# Nanobody contacts on a colicin D immunity protein domain

An aspartate on a helix, with a patch of phenylalanine and leucine side chains beside it, marks this site on a colicin D immunity protein domain-containing protein from Mycobacteriales. The binder is a nanobody (VHH). All structures and outcomes here are computed predictions, unconfirmed by experiment.

Target sequence, possibly one domain of the protein: MTHQNNAEPQGLTLYEDILRRFISGEIDAPTFESEYLTTFKSEKTRFGPPVFDLLDALFADVDDYVADAQLRAEAGGLDDEQLRQRASATYRRLFTER

Starting nanobody: QVQLQESGGGLVQPGGSLRLSCAASGFTFSDYPMSWVRQAPGEGREWVSDISYKGKFTFYADSVKGRFTIARDNVKNTLYLLMDSLKSDDTAVYYCARRSDFYIGDLGVIDHWGQGTQVTVSS

The two are predicted to dock like this:
């Protein structure tokens, strides 16, 4: 019989909120980048490997995101919709898939 | 053959500045986050700074925030630490380090260390 924790970790709640608002279009990609970075920099929770690996992979995607199309054409990187697709995949794996 | 070779250490007076460099070879530099870590005489290793894969994001220990700047040049495969407003408490061996992943400030995810460069801040 699996025992379920009655309280979610505070860090995951913040990530759920940020991801949902970006996926839904409530916030744009530059705003998502800023909020994700702020949450990631101040993170105090030591998540286990399945969760942490997903958050770190998305951080690498945020690191690869380039808002300016001219800079992106020169140096590569993700555009707004590519970043949204990465965020959506992360959300599904963290909060809807097992 | 991962190699990390630090340089630029030396003797400097309080308030002075130094620029450390770390030449990386034997791996694809831009695939890894990187760190500076220091060790003062008789003490354990203290995390100083982390930098993301492309260098877009930087992170600092509170003790150095506002005085030190981490940077990387992924064309030259070189990591830098620009140290300003140096204090005697900054005296240590400084290590360039490669991270296997990006647990910010976590020394346990470092999979390769340079040999270190001595920084001495003395009046």
């Amino acid at each position: 019989m699996t025992h379920q924790n009655n309280a979610e970790p505070q860090g995951l709640t913040l990530y759920e909120d940020i991801l949902r608002r970006f996926i839904s279009g409530e916030i744009d990609a530059p705003t998502f980048e800023s909020e994700y970075l702020t949450t990631f920099k101040s993170e105090k929770t030591r998540f286990g490997p399945p969760v942490f690996d997903l958050l770190d992979a998305l951080f690498a995607d945020v690191d690869d995101y380039v808002a300016d199309a001219q800079l992106r054409a020169e140096a590569g990187g993700l555009d707004d919709e590519q970043l949204r697709q990465r965020a959506s995949a992360t959300y599904r794996r963290l909060f809807t898939e097992r | 053959q991962v190699q990390l070779q630090e340089s630029g250490g030396g003797l400097v007076q309080p308030g002075g500045s130094l620029r450390l460099s770390c030449a990386a070879s034997g791996f694809t530099f831009s695939d890894y986050p990187m760190s500076w870590v220091r060790q003062a005489p008789g003490e354990g290793r203290e995390w100083v700074s982390d930098i993301s894969y492309k260098g877009k994001f930087t992170f600092y220990a509170d003790s150095v925030k506002g005085r030190f700047t981490i940077a990387r040049d992924n064309v030259k495969n070189t990591l830098y630490l620009l140290m300003d407003s140096l204090k005697s408490d900054d005296t240590a061996v400084y290590y360039c380090a490669r991270r296997s992943d990006f647990y910010i400030g976590d020394l346990g995810v470092i999979d390769h260390w340079g040999q270190g460069t001595q920084v001495t801040v003395s009046s």

Numbering is sequential along each chain and follows no antibody scheme. The aspartate is target D63, which hydrogen bonds with CDR2 residues S52, Y53 and K54. Binder K56 forms a salt bridge with target E33, and binder F57 covers target L37 and F59. In CDR3, positions 101 to 104 reach target F40, K41, R46, F52 and F59. Each design is made from the best one so far, the template, and compared with it.

## CDR3 at the target's loop

The first design makes the change Y103→R, and the modelled interface improves. The tyrosine lies against target R46 and F52 and hydrogen bonds to the backbone of target F47, while the arginine keeps only the F52 contact. Elsewhere, binder S52 settles against target D63 and binder I104 leaves target F40. These shifts, mostly losses, do not explain the gain. R103 enters the template.

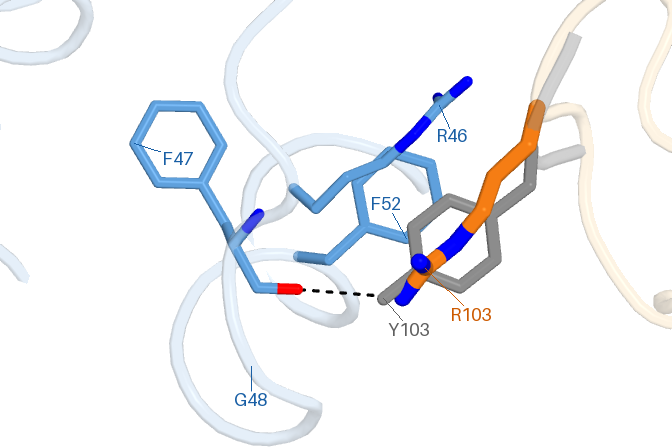
Y103→R, with the old side chain in gray, the new one in orange, and target R46, F47, G48 and F52 in blue. Here and below, any dashes link polar atoms that lie close in one sampled model; only those that persist from model to model count as bonds in the text.

## CDR2 around target D63 and F59

With S52→G, computed binding goes down sharply. The serine rests on target F59 and D63 and hydrogen bonds to the aspartate, whereas the glycine variant cannot be placed reliably on the target. Glycine removes the hydroxyl and makes the backbone more flexible, and either could unsettle CDR2.

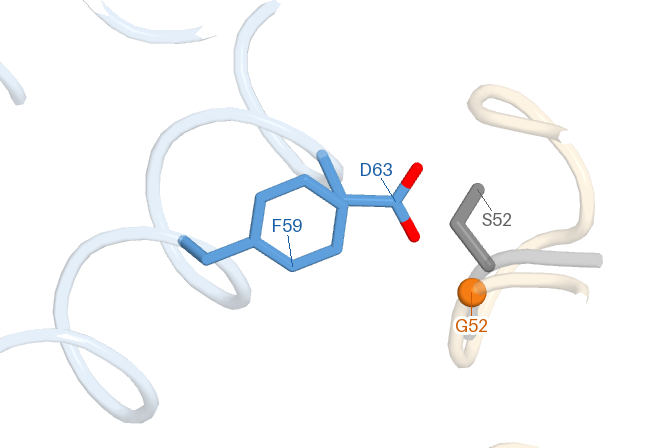
S52→G beside target F59 and D63.

Pairing F57→I with the reversal R103→Y makes the modelled interface deteriorate greatly. In the template, the F57 ring spans target E33, L37, F59, V62 and D63, and R103 meets target F52. The variant's position is too uncertain to assign new contacts. Isoleucine probably covers less of that broad surface, but the design also undoes the earlier gain, so the loss cannot be laid on position 57 alone.

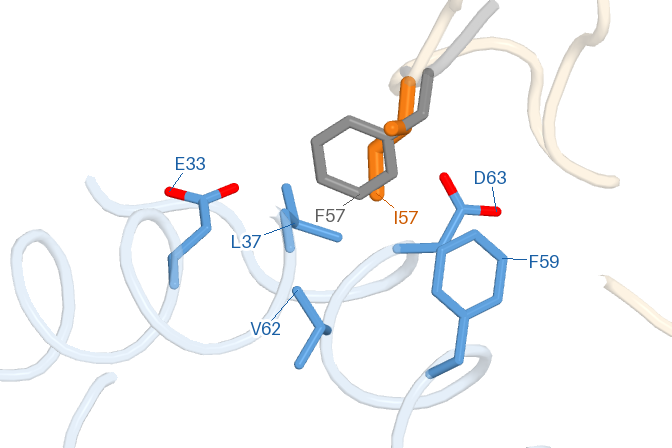
F57→I among target E33, L37, F59, V62 and D63.

S52→D sends computed binding far down. The serine's hydrogen bond to target D63 gives way to a complex with no dependable arrangement. Aspartate normally cannot donate a side-chain hydrogen bond, and its negative charge would sit next to the target's carboxylate, so repulsion is a likely cause.

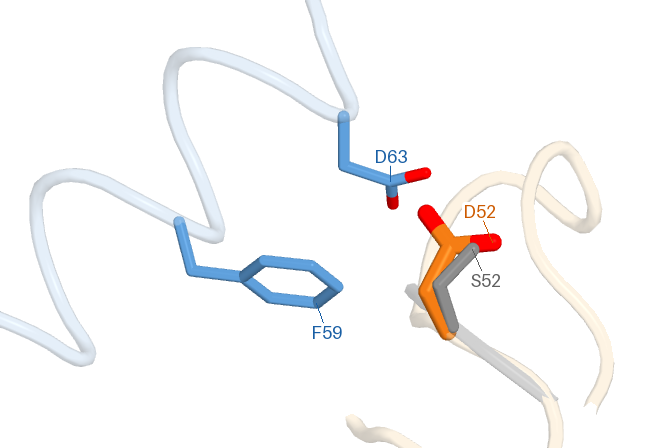
S52→D laid onto the earlier design's pose, near target F59 and D63.

When S52→D comes with F102→Y, the modelled interface again deteriorates severely. The template's F102 lies against target F40 and F59 and has a backbone hydrogen bond with target D56. No trustworthy contacts emerge for either new residue. Since D52 is very costly by itself, this shows only that the tyrosine does not rescue it.

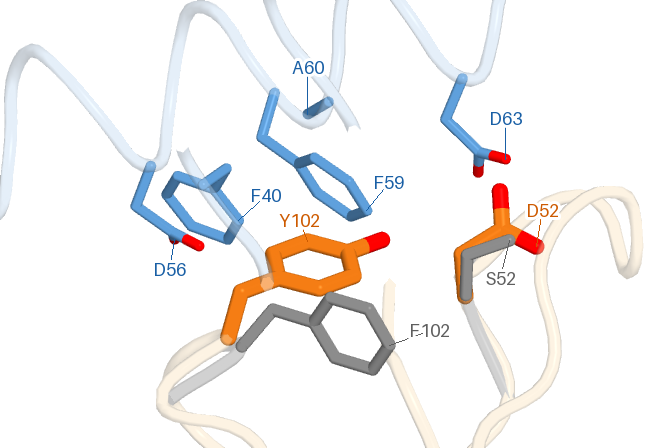
F102→Y and S52→D overlaid on the earlier pose, with target F40, D56, F59, A60 and D63.

## The hydrophobic patch and its charged borders

The next design combines R103→M and I104→Y, and computed binding goes down steeply. The original residues touch target F52 and K41 respectively, but where their replacements sit is unresolved. Removing a positive charge, or putting a large ring in place of a compact aliphatic group, might disturb CDR3. The two effects cannot be separated.

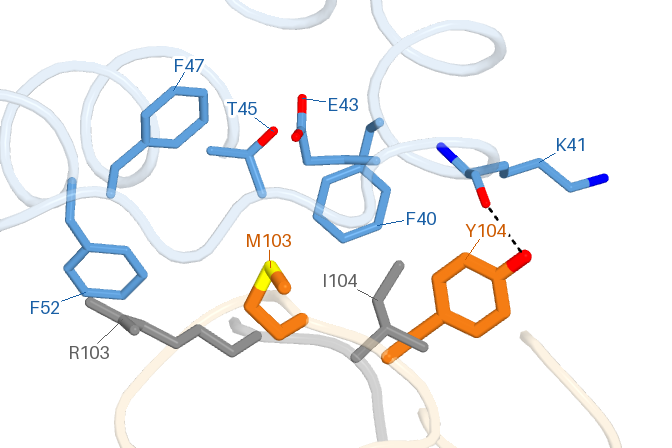
R103→M and I104→Y near target F40, K41, F47 and F52.

With S52→T and D101→E together, the modelled interface deteriorates by a wide margin. Binder S52 bonds to target D63 and binder D101 leans on target F52, while the variant has no reliable placement to explain the loss. Threonine keeps a hydroxyl and adds a methyl group, and glutamate carries the same charge farther out. Both changes look conservative, and neither is tested alone.

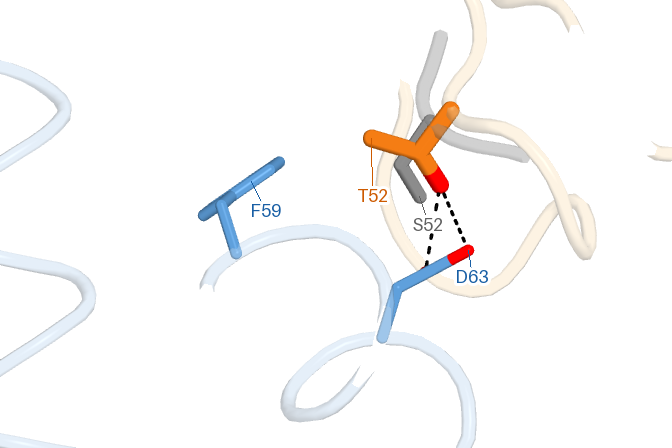
S52→T next to target F59 and D63.

K54→N with D101→K also takes computed binding far down. In the template, K54 lies along target D63 and D64, and D101 meets target F52. The new contacts cannot be read with confidence. Asparagine gives up length and a positive charge beside the aspartates, which plausibly hurts, though the charge reversal at 101 may contribute.

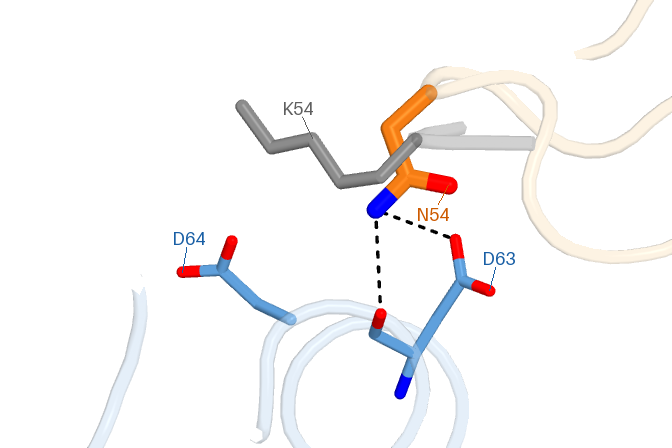
K54→N beside target D63 and D64.

Under S52→I and K56→V, the modelled interface deteriorates heavily. The template's K56 pairs with target E33 and hydrogen bonds to the backbone of target V62 and Y65, while S52 bonds to target D63. The variant finds no convincing fit. Neither hydrocarbon side chain can supply such polar interactions, a likely reason for the joint loss.

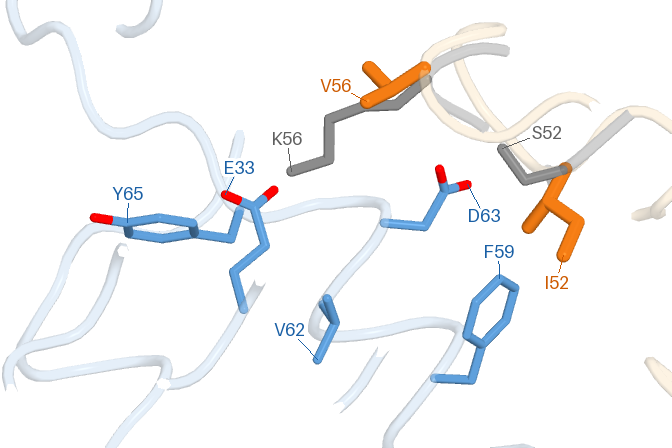
K56→V and S52→I laid onto the earlier pose, with target E33, F59, V62, D63 and Y65.

For F57→T with I104→Y, computed binding goes down. Threonine keeps target F59 and reaches target K41, but gives up the ring's contacts with target E33, L37, V62 and D63. Y104 only grazes target K41, where isoleucine sits snugly, and binder S52 no longer packs against target D63. Looser packing in both loops is the probable cause.

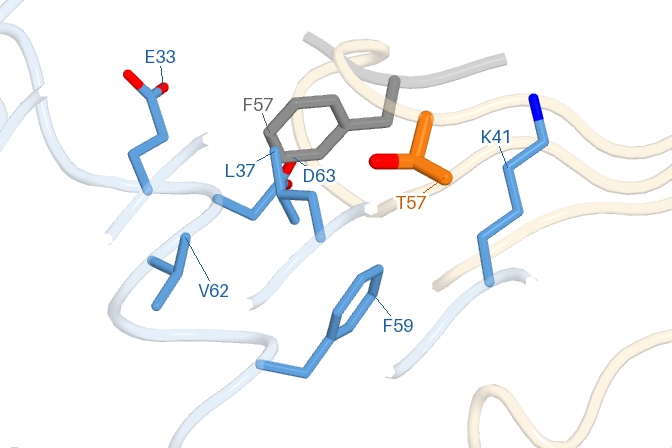
F57→T among target E33, L37, K41, F59, V62 and D63.

## The acidic stretch from target D56 to D64

The changes Y53→R and R103→E make the modelled interface deteriorate sharply. R53 retains the backbone hydrogen bond with target D63 but loses the tyrosine's bond to target D56 and its contact with target A60. E103 still touches target F52, and binder I104 shifts from target K41 to F40. Binder D101 now lies close to the like-charged target D56, suggesting that a more acidic CDR3 suits this surface poorly, although R53 may share the blame.

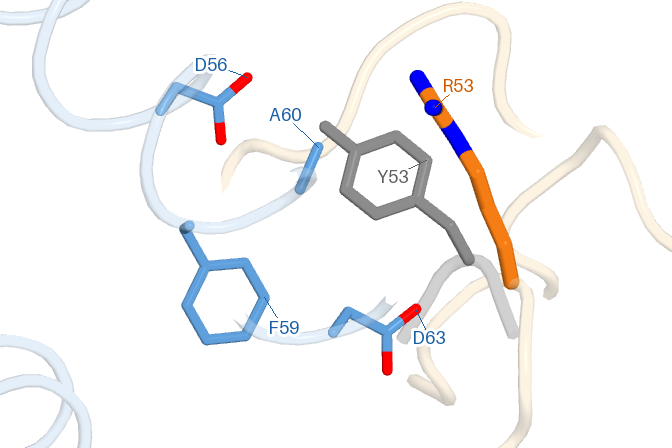
Y53→R near target D56, F59, A60 and D63.

With K54→R and D101→N, computed binding goes up. Arginine keeps the lysine's contacts with target D63, and adds a salt bridge to target D64 and a hydrogen bond to the backbone of target A75. Asparagine stays against target F52 while removing a negative charge near target D56. Either change could account for the gain, which comes even as binder R103 approaches the positive target R46. Both join the template.

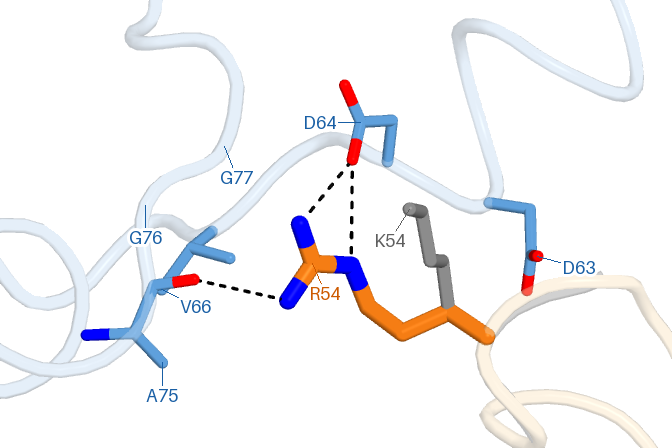
K54→R with target D63, D64, V66 and A75 to G77.

Next come Y53→Q and F102→I, and the modelled interface improves. Glutamine keeps the backbone bond with target D63 but drops the tyrosine's contacts with target D56 and A60. Isoleucine matches the phenylalanine, touching target F40 and F59 and preserving the backbone bond with target D56. Binder N101 now rests against target D56, and binder R103 against target R46. The changed residues' own contacts do not explain the gain, though CDR3 may seat better overall. Both changes carry forward.

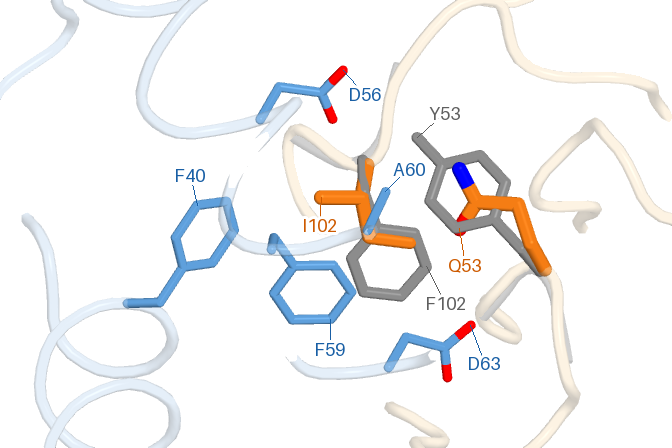
F102→I and Y53→Q beside target F40, D56, F59, A60 and D63.

## Side chains surrounding target F59

Combining S52→G with I104→V drives computed binding far down. Glycine loses the hydrogen bond to target D63 and only brushes that residue and target F59. Valine scarcely reaches target F40, which isoleucine contacts well. Both changes shorten a contacting side chain, and the earlier result for S52→G alone suggests that glycine explains much of the loss.

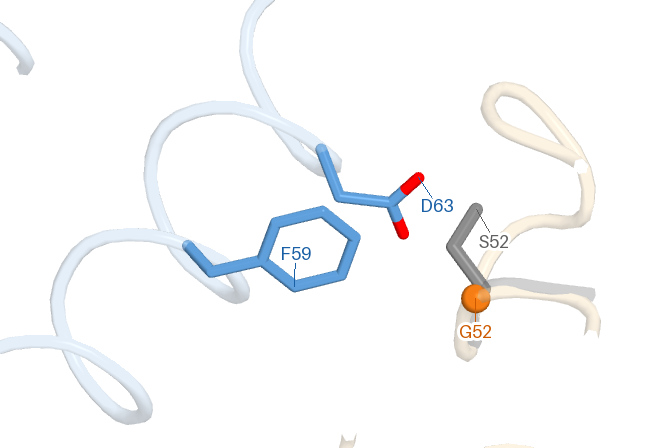
S52→G shown against target F59 and D63.

With S52→T and I102→M, the modelled interface improves. Threonine preserves the serine's packing on target F59 and D63 and its hydrogen bond. Methionine keeps target F40 and F59 and the backbone bond with target D56. The partners are unchanged and so do not explain the gain, though flexible methionine may fit more closely. Threonine is evidently acceptable here, so its earlier poor showing may reflect E101 or the different template. Both changes are kept.

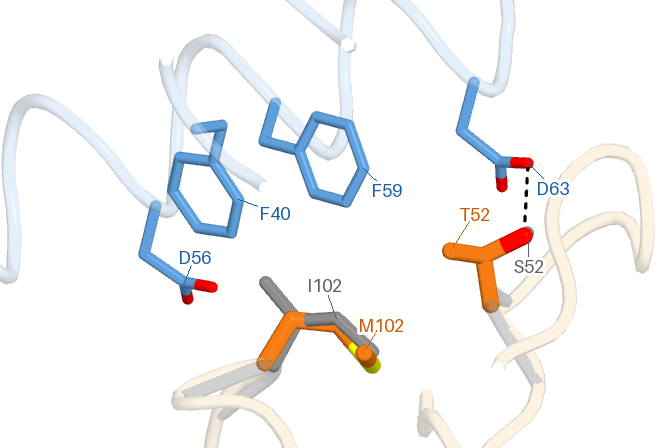
I102→M and S52→T with target F40, D56, F59 and D63.

On its own, F57→I makes computed binding go down. Isoleucine holds target L37, F59 and D63 but loses the ring's reach to target E33 and V62, and the binder's own F59 comes away from target L37. This isolated change suggests that the patch suits a broad, flat side chain. The template keeps F57.

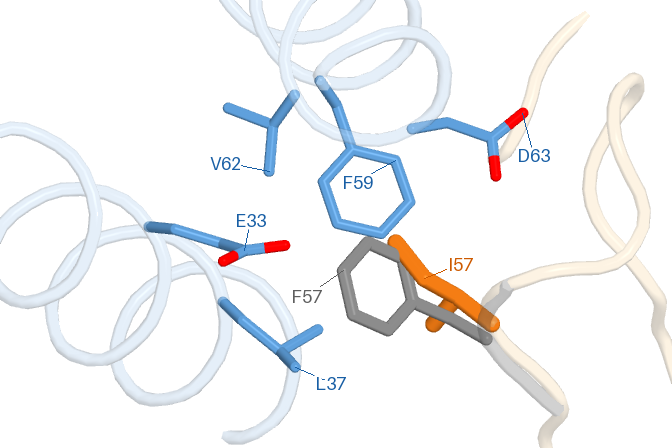
F57→I beside target E33, L37, F59, V62 and D63.

## The whole interface

The best design of the series carries S52→T, Y53→Q, K54→R, D101→N, F102→M and Y103→R. Its computed binding is far above that of the start, and its interface is predicted with confidence.

Its sequence: QVQLQESGGGLVQPGGSLRLSCAASGFTFSDYPMSWVRQAPGEGREWVSDITQRGKFTFYADSVKGRFTIARDNVKNTLYLLMDSLKSDDTAVYYCARRSNMRIGDLGVIDHWGQGTQVTVSS

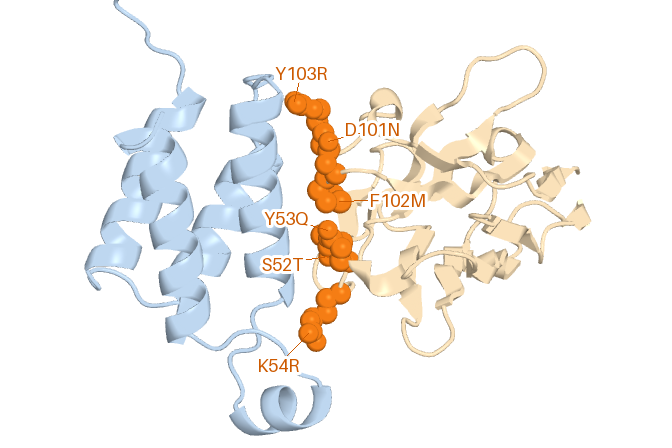
The final complex, with the target in pale blue, the binder in pale orange, and side chains that differ from the start as orange spheres.

The predictions favor a CDR2 built around target D63. That means a small hydroxyl side chain at binder position 52, a long positive one at 54 for target D64, lysine at 56 for target E33, and phenylalanine at 57 across target L37, F59 and V62. Position 53 bonds through the backbone and need not be aromatic.

In CDR3, they favor neutral asparagine at 101, a hydrophobic residue such as methionine at 102 against target F40 and F59, and isoleucine at 104. Arginine is preferred to tyrosine at 103 despite nearby target R46, which forms a salt bridge with binder D106 in the best design. Only positions 52, 57 and 103 are tested singly, so the other preferences are less certain.

The predictions argue against glycine or aspartate at 52 and a smaller side chain at 57. More tentatively, they disfavor removing positive charge from CDR2 or adding negative charge to CDR3.